Side chain swaps in a minibinder against a Flavobacteriaceae general stress protein

The starting design is a helical minibinder of 89 residues that rests mainly its first and fourth helices against the target, a general stress protein from Flavobacteriaceae.

Starting design: MTEREREALREEYFRFFREHPRERDAFLELFLRSGGDLEATAAAIRRRYAGDEDAAEFLESFLYFAYAPGGREELERFFRAVEEYDRRR

Target: MGLFDSFLHNETPKWPGFSLESMAQLEELIESSFSIPQLVFKHSTRCSISRYVLNDFISGYSFSAPDFGAWYLDLLNFRSISNAVAERLEVTHQSPQLLVIKNGKVVAHGSHEQINSLALSSFLN

Helix 1 lies along the target's F4, F7, S48, I49 and Y52. Helix 4 shares that largely hydrophobic surface and extends to a polar patch around the target's R79, H93 and S95. All structures and outcomes here are computed, not measured.

The first design swaps L to W at position 9, where the helix 1 leucine nestles against the target's S48, I49 and Y52. This leaves a weaker predicted binder, with no reliable placement on the target. The indole is probably too bulky for the spot.

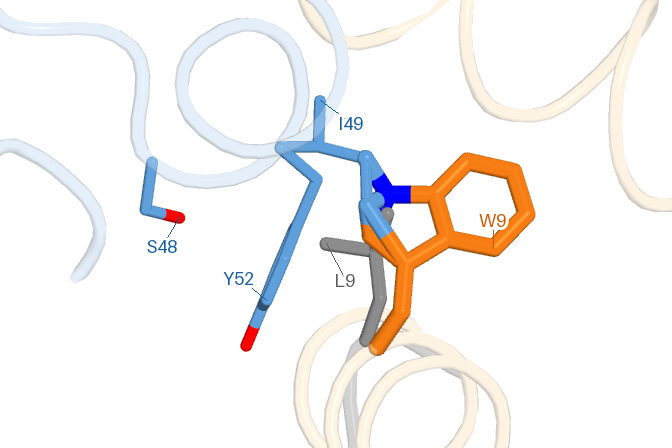
L to W at position 9, with the old side chain gray, the new one orange, and target residues S48, I49 and Y52 blue. The close-ups each come from a single predicted structure, whose polar contacts are dashed; the description keeps to bonds found in a majority of the models.

Next is R to H at position 6, whose arginine forms a salt bridge with the target's E113. The predicted effect on binding is unfavorable. The pose becomes uncertain, but a short, mostly neutral histidine is unlikely to keep that bridge.

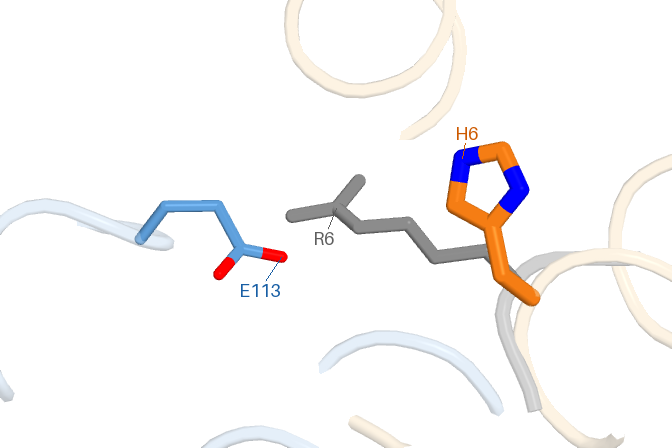
R to H at position 6, with target E113.

Y to Q at position 13 replaces a helix 1 ring that rests on the target's F7. As a result, predicted affinity decreases. No dependable pose emerges, perhaps because glutamine cannot supply the aromatic packing.

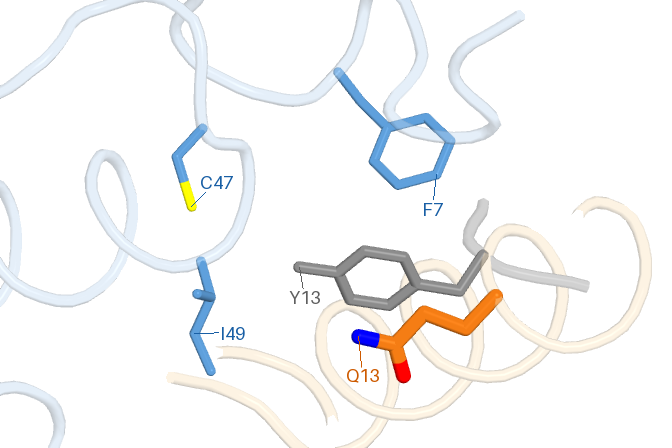
Y to Q at position 13, with target F7, C47 and I49.

E to I at position 5 changes a glutamate that touches the target's Y52 and sits near the like-charged D56. Compared with the running best, still the start, this is predicted to reduce affinity. Removing a repulsion sounds helpful, and without a trustworthy pose the loss goes unexplained.

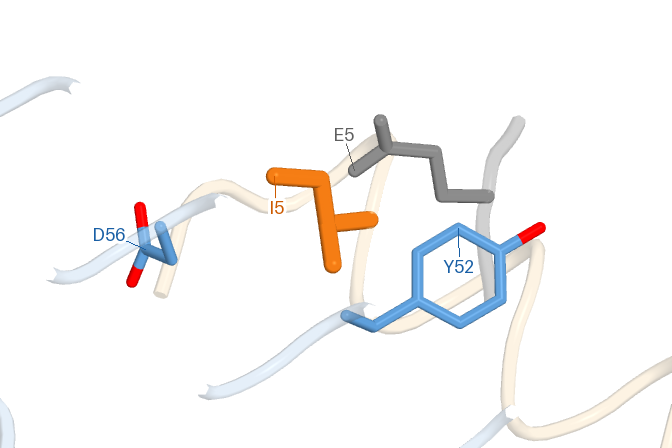
E to I at position 5, with target Y52 and D56.

Y to V at position 13 puts a small hydrophobe in place of the ring on the target's F7. Were the binder to take this on, the expected result would be a loss of binding. Its placement is unresolved, but hydrophobicity alone seems insufficient here.

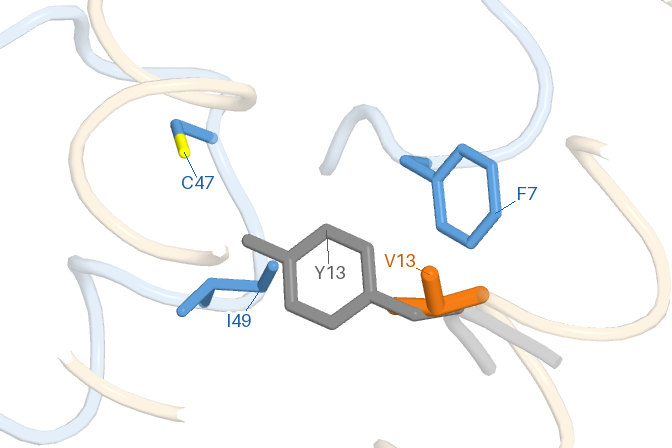
Y to V at position 13, with target F7, C47 and I49.

On helix 4, S to W at position 61 enlarges a residue that only grazes the target's C47, I49 and S95. With it, the binder is expected to bind less tightly. It finds no convincing pose, plausibly because tryptophan overfills the gap.

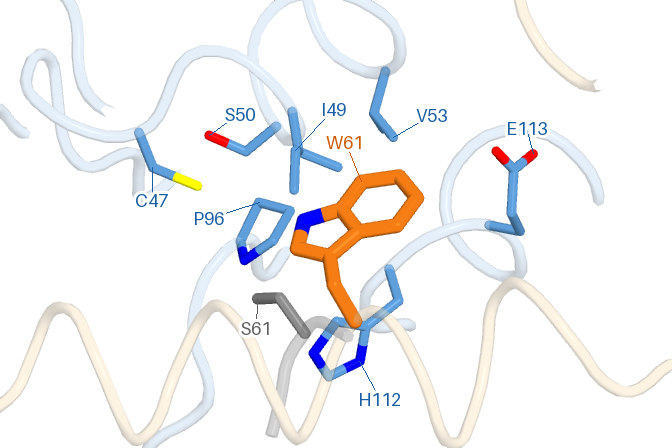
S to W at position 61, with target residues including C47, I49, P96 and H112.

E to Q at position 12 neutralizes a glutamate that leans on the target's F7 and hydrogen bonds to S48. The swap leaves the binder predicted to be weaker, with its docking in doubt. A carboxylate may accept that hydrogen bond better than an amide does.

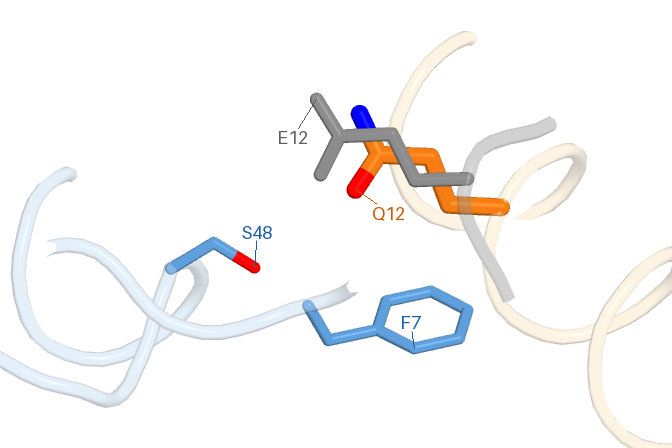
E to Q at position 12, with target F7 and S48.

Y to E at position 13 trades the ring against the target's F7 for an acid. The computed effect on binding is unfavorable, and the pose is unreliable. As with glutamine and valine, the missing ring is the likely cause.

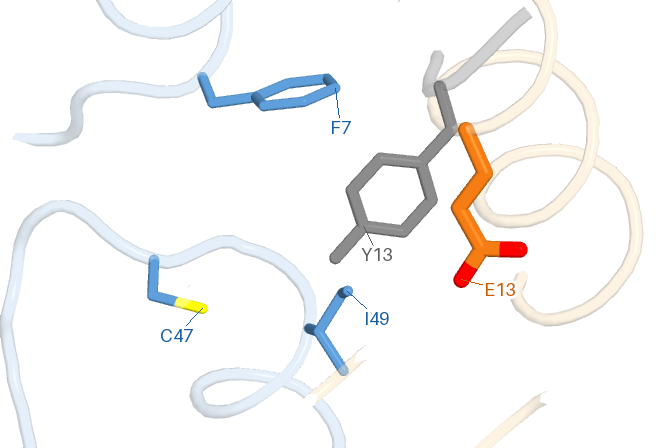
Y to E at position 13, with target F7, C47 and I49.

E to Q at position 53 neutralizes a helix 4 residue lying against the target's R79. As a result, predicted affinity increases, and this becomes the running best. Q53 still touches R79, so the contacts offer no clear reason, though the glutamate had no salt bridge to lose.

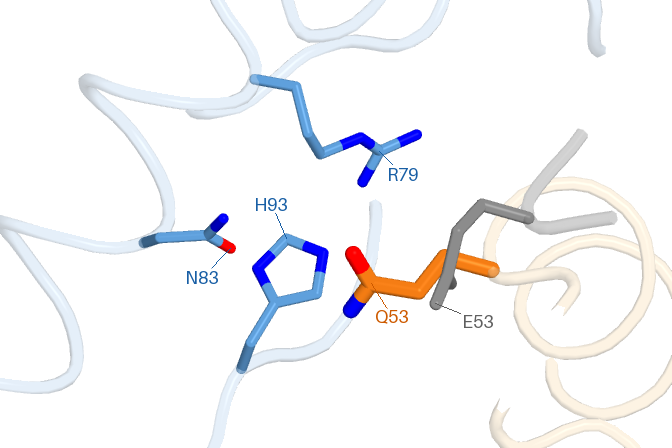
E to Q at position 53, with target R79, N83 and H93.

E to D at position 57 shortens a helix 4 acid that bridges to the target's R79, hydrogen bonds to H93 and touches S95. Compared with the running best, this is predicted to enhance affinity, and it is kept alongside Q53. D57 makes the same contacts, possibly with less flexibility to give up on binding.

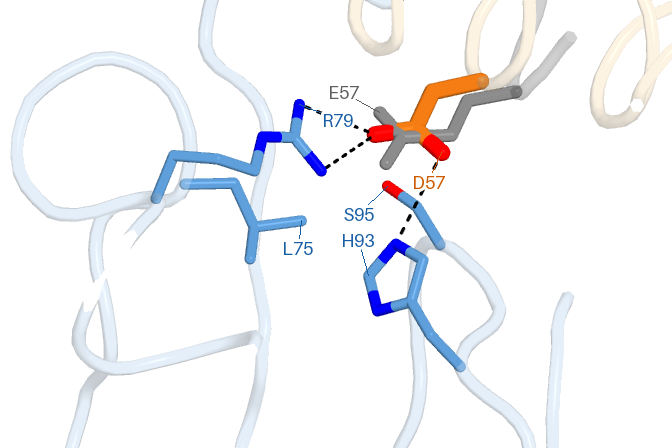
E to D at position 57, with target L75, R79, H93 and S95.

Y to D at position 85 alters a helix 5 residue with no lasting target contact. Were the binder to adopt it, predicted binding would be essentially unchanged. The aspartate also stays clear of the target, which probably explains this, and the swap is not kept.

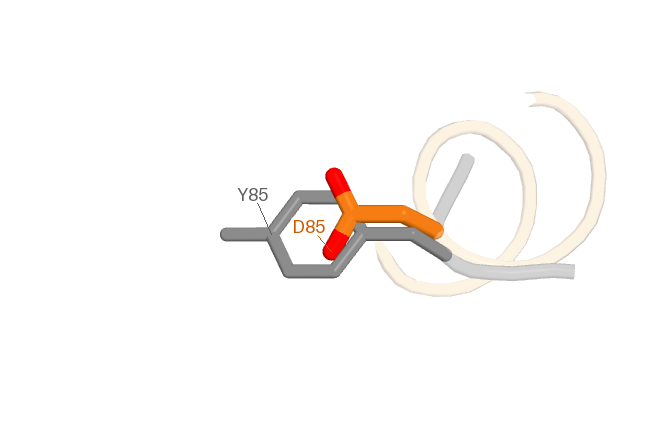
Y to D at position 85, with no target residue close enough to draw.

The next design pairs A to G at position 68 with P to L at position 69, both in helix 4 and neither steadily touching the target. With these, the binder is expected to bind more tightly, and both join the running best. The new residues also lack steady contacts, but the binder's F58 now meets the target's C47, and its Y13 regains a contact with the target's F7 that had lapsed. A backbone adjustment may seat the helices better, though neither swap can be credited alone.

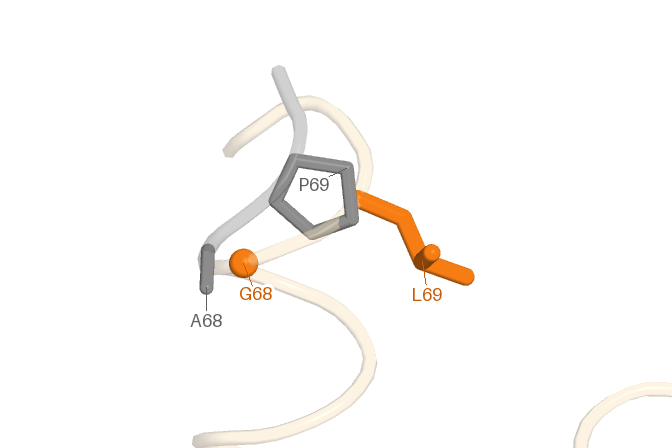
A to G at position 68 and P to L at position 69, with no target residue close enough to draw.

A to V at position 26 enlarges a helix 2 residue that has no regular partner on the target. This leaves about an equally good predicted binder and is not carried forward. Valine finds no partner either. The binder's D54 loses its contact with the target's L76, apparently at little cost.

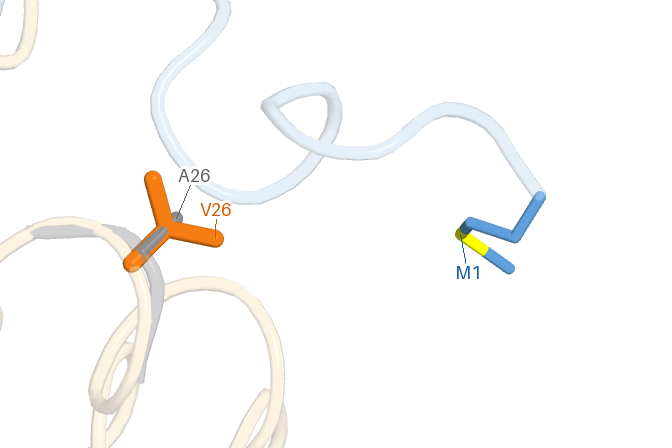
A to V at position 26, with target M1.

S to N at position 61 replaces a serine that, in the running best, hydrogen bonds to the backbone of the target's S95. The predicted effect on binding is strongly unfavorable. Asparagine loses that bond and presses on the target's C47 and I49 instead. Together with the tryptophan result, this suggests a site with room for only a small side chain.

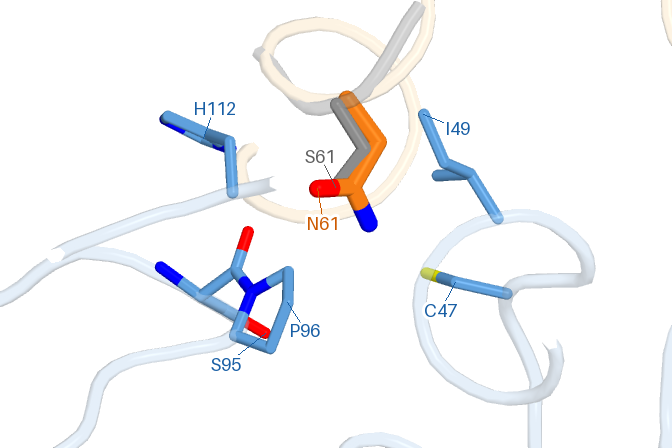
S to N at position 61, with target C47, I49, S95, P96 and H112.

Y to V at position 13 now returns on the current running best, again removing the ring from the target's F7. As a result, predicted affinity decreases sharply. Valine touches the target's I49 instead, and the binder's R6 loses its bridge to the target's E113. The smaller residue may let helix 1 shift.

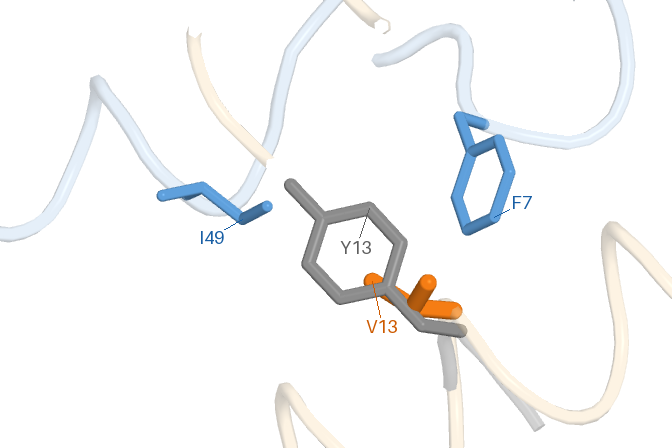
Y to V at position 13, with target F7 and I49.

Another design combines Y to L at position 13 with Y to Q at position 64, whose rings rest on the target's F7 and H112 respectively. Against the running best, the pair is predicted to reduce affinity greatly. L13 merely brushes the target's I49, while Q64 keeps touching H112. The binder's R6 and E60 part from the target's E113 and H112 respectively. This fits a need for the ring at 13, but the blame cannot be divided.

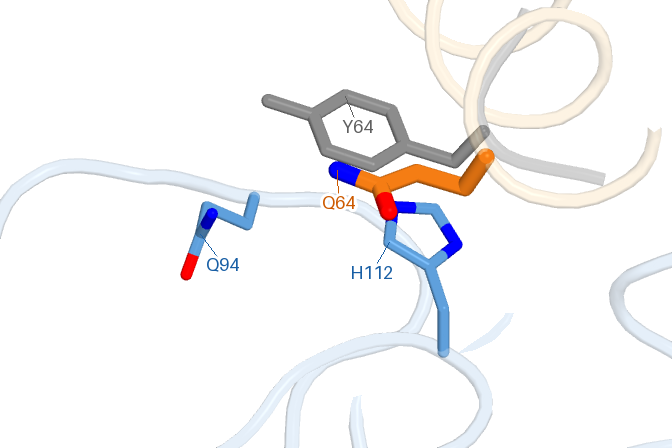
Y to Q at position 64, with target Q94 and H112.

E to S at position 5 shortens the side chain lying on the target's Y52. Were the binder to take it on, the modelled result would be a loss of binding. Serine still reaches Y52, but the binder's Y13 and F58 slip off the target's F7 and C47 respectively. Since isoleucine also fares worse, glutamate may help position helix 1.

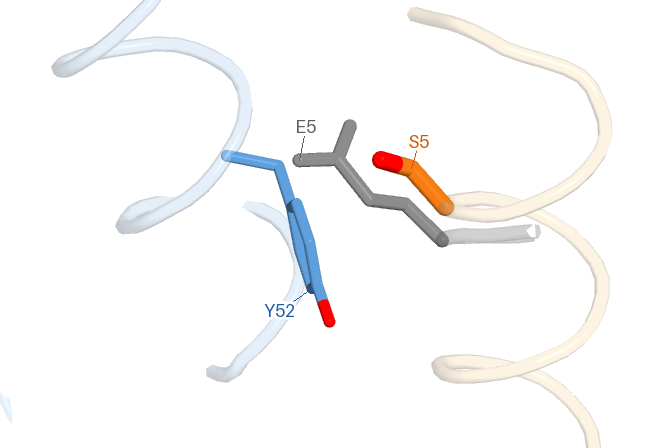
E to S at position 5, with target Y52.

E to A at position 5 comes with D to R at position 54. The glutamate touches the target's Y52, while the helix 4 aspartate touches its L76 and bridges to its R79. With both swaps, the binder is expected to bind far less tightly, and no credible pose remains. Repulsion between the new arginine and R79 is plausible, but the alanine may contribute too.

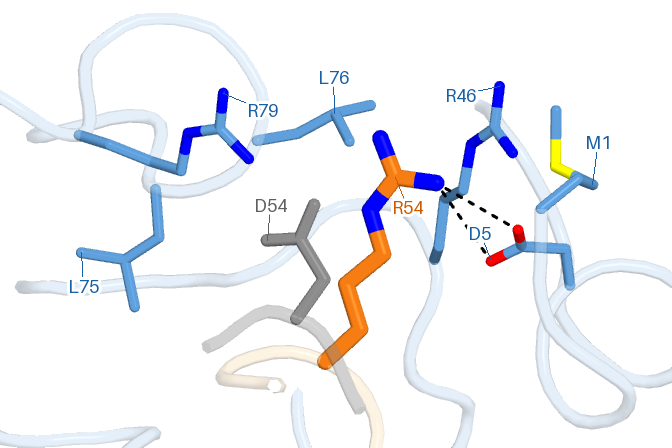
D to R at position 54, with target residues including R46, L76 and R79.

Y to W at position 64 enlarges the helix 4 ring on the target's H112. This leaves a weaker predicted binder. Tryptophan keeps that contact, but the binder's E60 comes off H112 and its Y13 comes off the target's F7, so the extra bulk may disturb the fit.

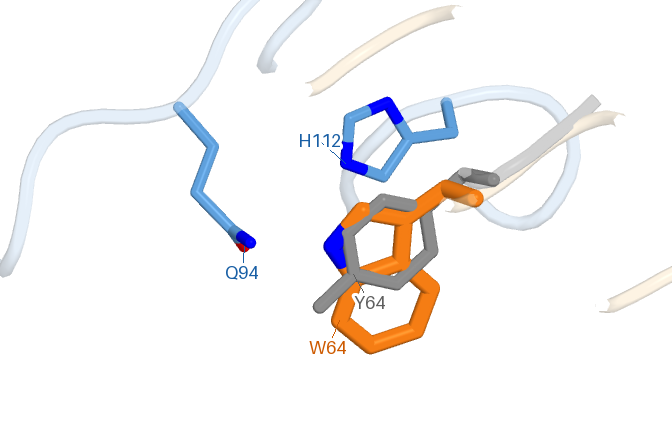
Y to W at position 64, with target Q94 and H112.

The best design overall carries E to Q at position 53, E to D at 57, A to G at 68 and P to L at 69. It is predicted to bind far better than the start, with a confidently modelled interface.

Final design: MTEREREALREEYFRFFREHPRERDAFLELFLRSGGDLEATAAAIRRRYAGDQDAADFLESFLYFAYGLGGREELERFFRAVEEYDRRR

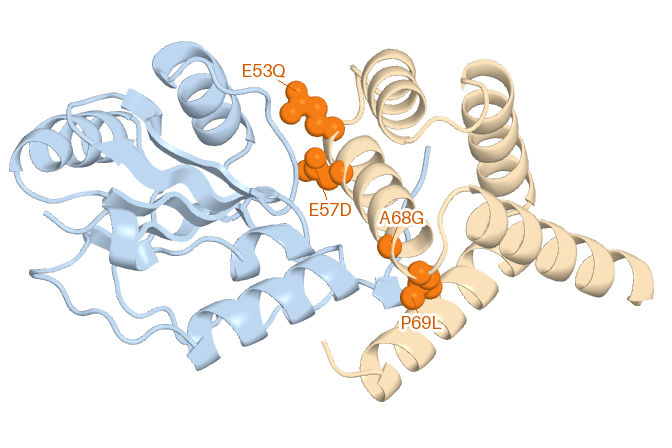
The final complex, with the target pale blue, the binder pale orange, and side chains that differ from the start as orange spheres.

On helix 1, the predictions favor closely fitted hydrophobic packing: L9 against the target's S48, I49 and Y52, and the Y13 ring against its F7. Around these they favor R6 bridging to the target's E113, E12 bonding to its S48, and E5 beside its Y52. The binder's F16, F58 and F65 also cover the hydrophobic surface, though no swap tests them.

On helix 4, they favor the short acids D54 and D57 at the target's R79, with neutral Q53 alongside, which in the final model also hydrogen bonds to the target's N83. They also prefer small S61 at the backbone of the target's S95, Y64 on its H112, and G68 with L69 as a pair outside the contact surface. The changes they disfavor are added bulk at binder positions 9, 61 and 64, loss of the ring at 13, loss of charge at 5, 6 or 12, and probably a positive charge facing the target's R79.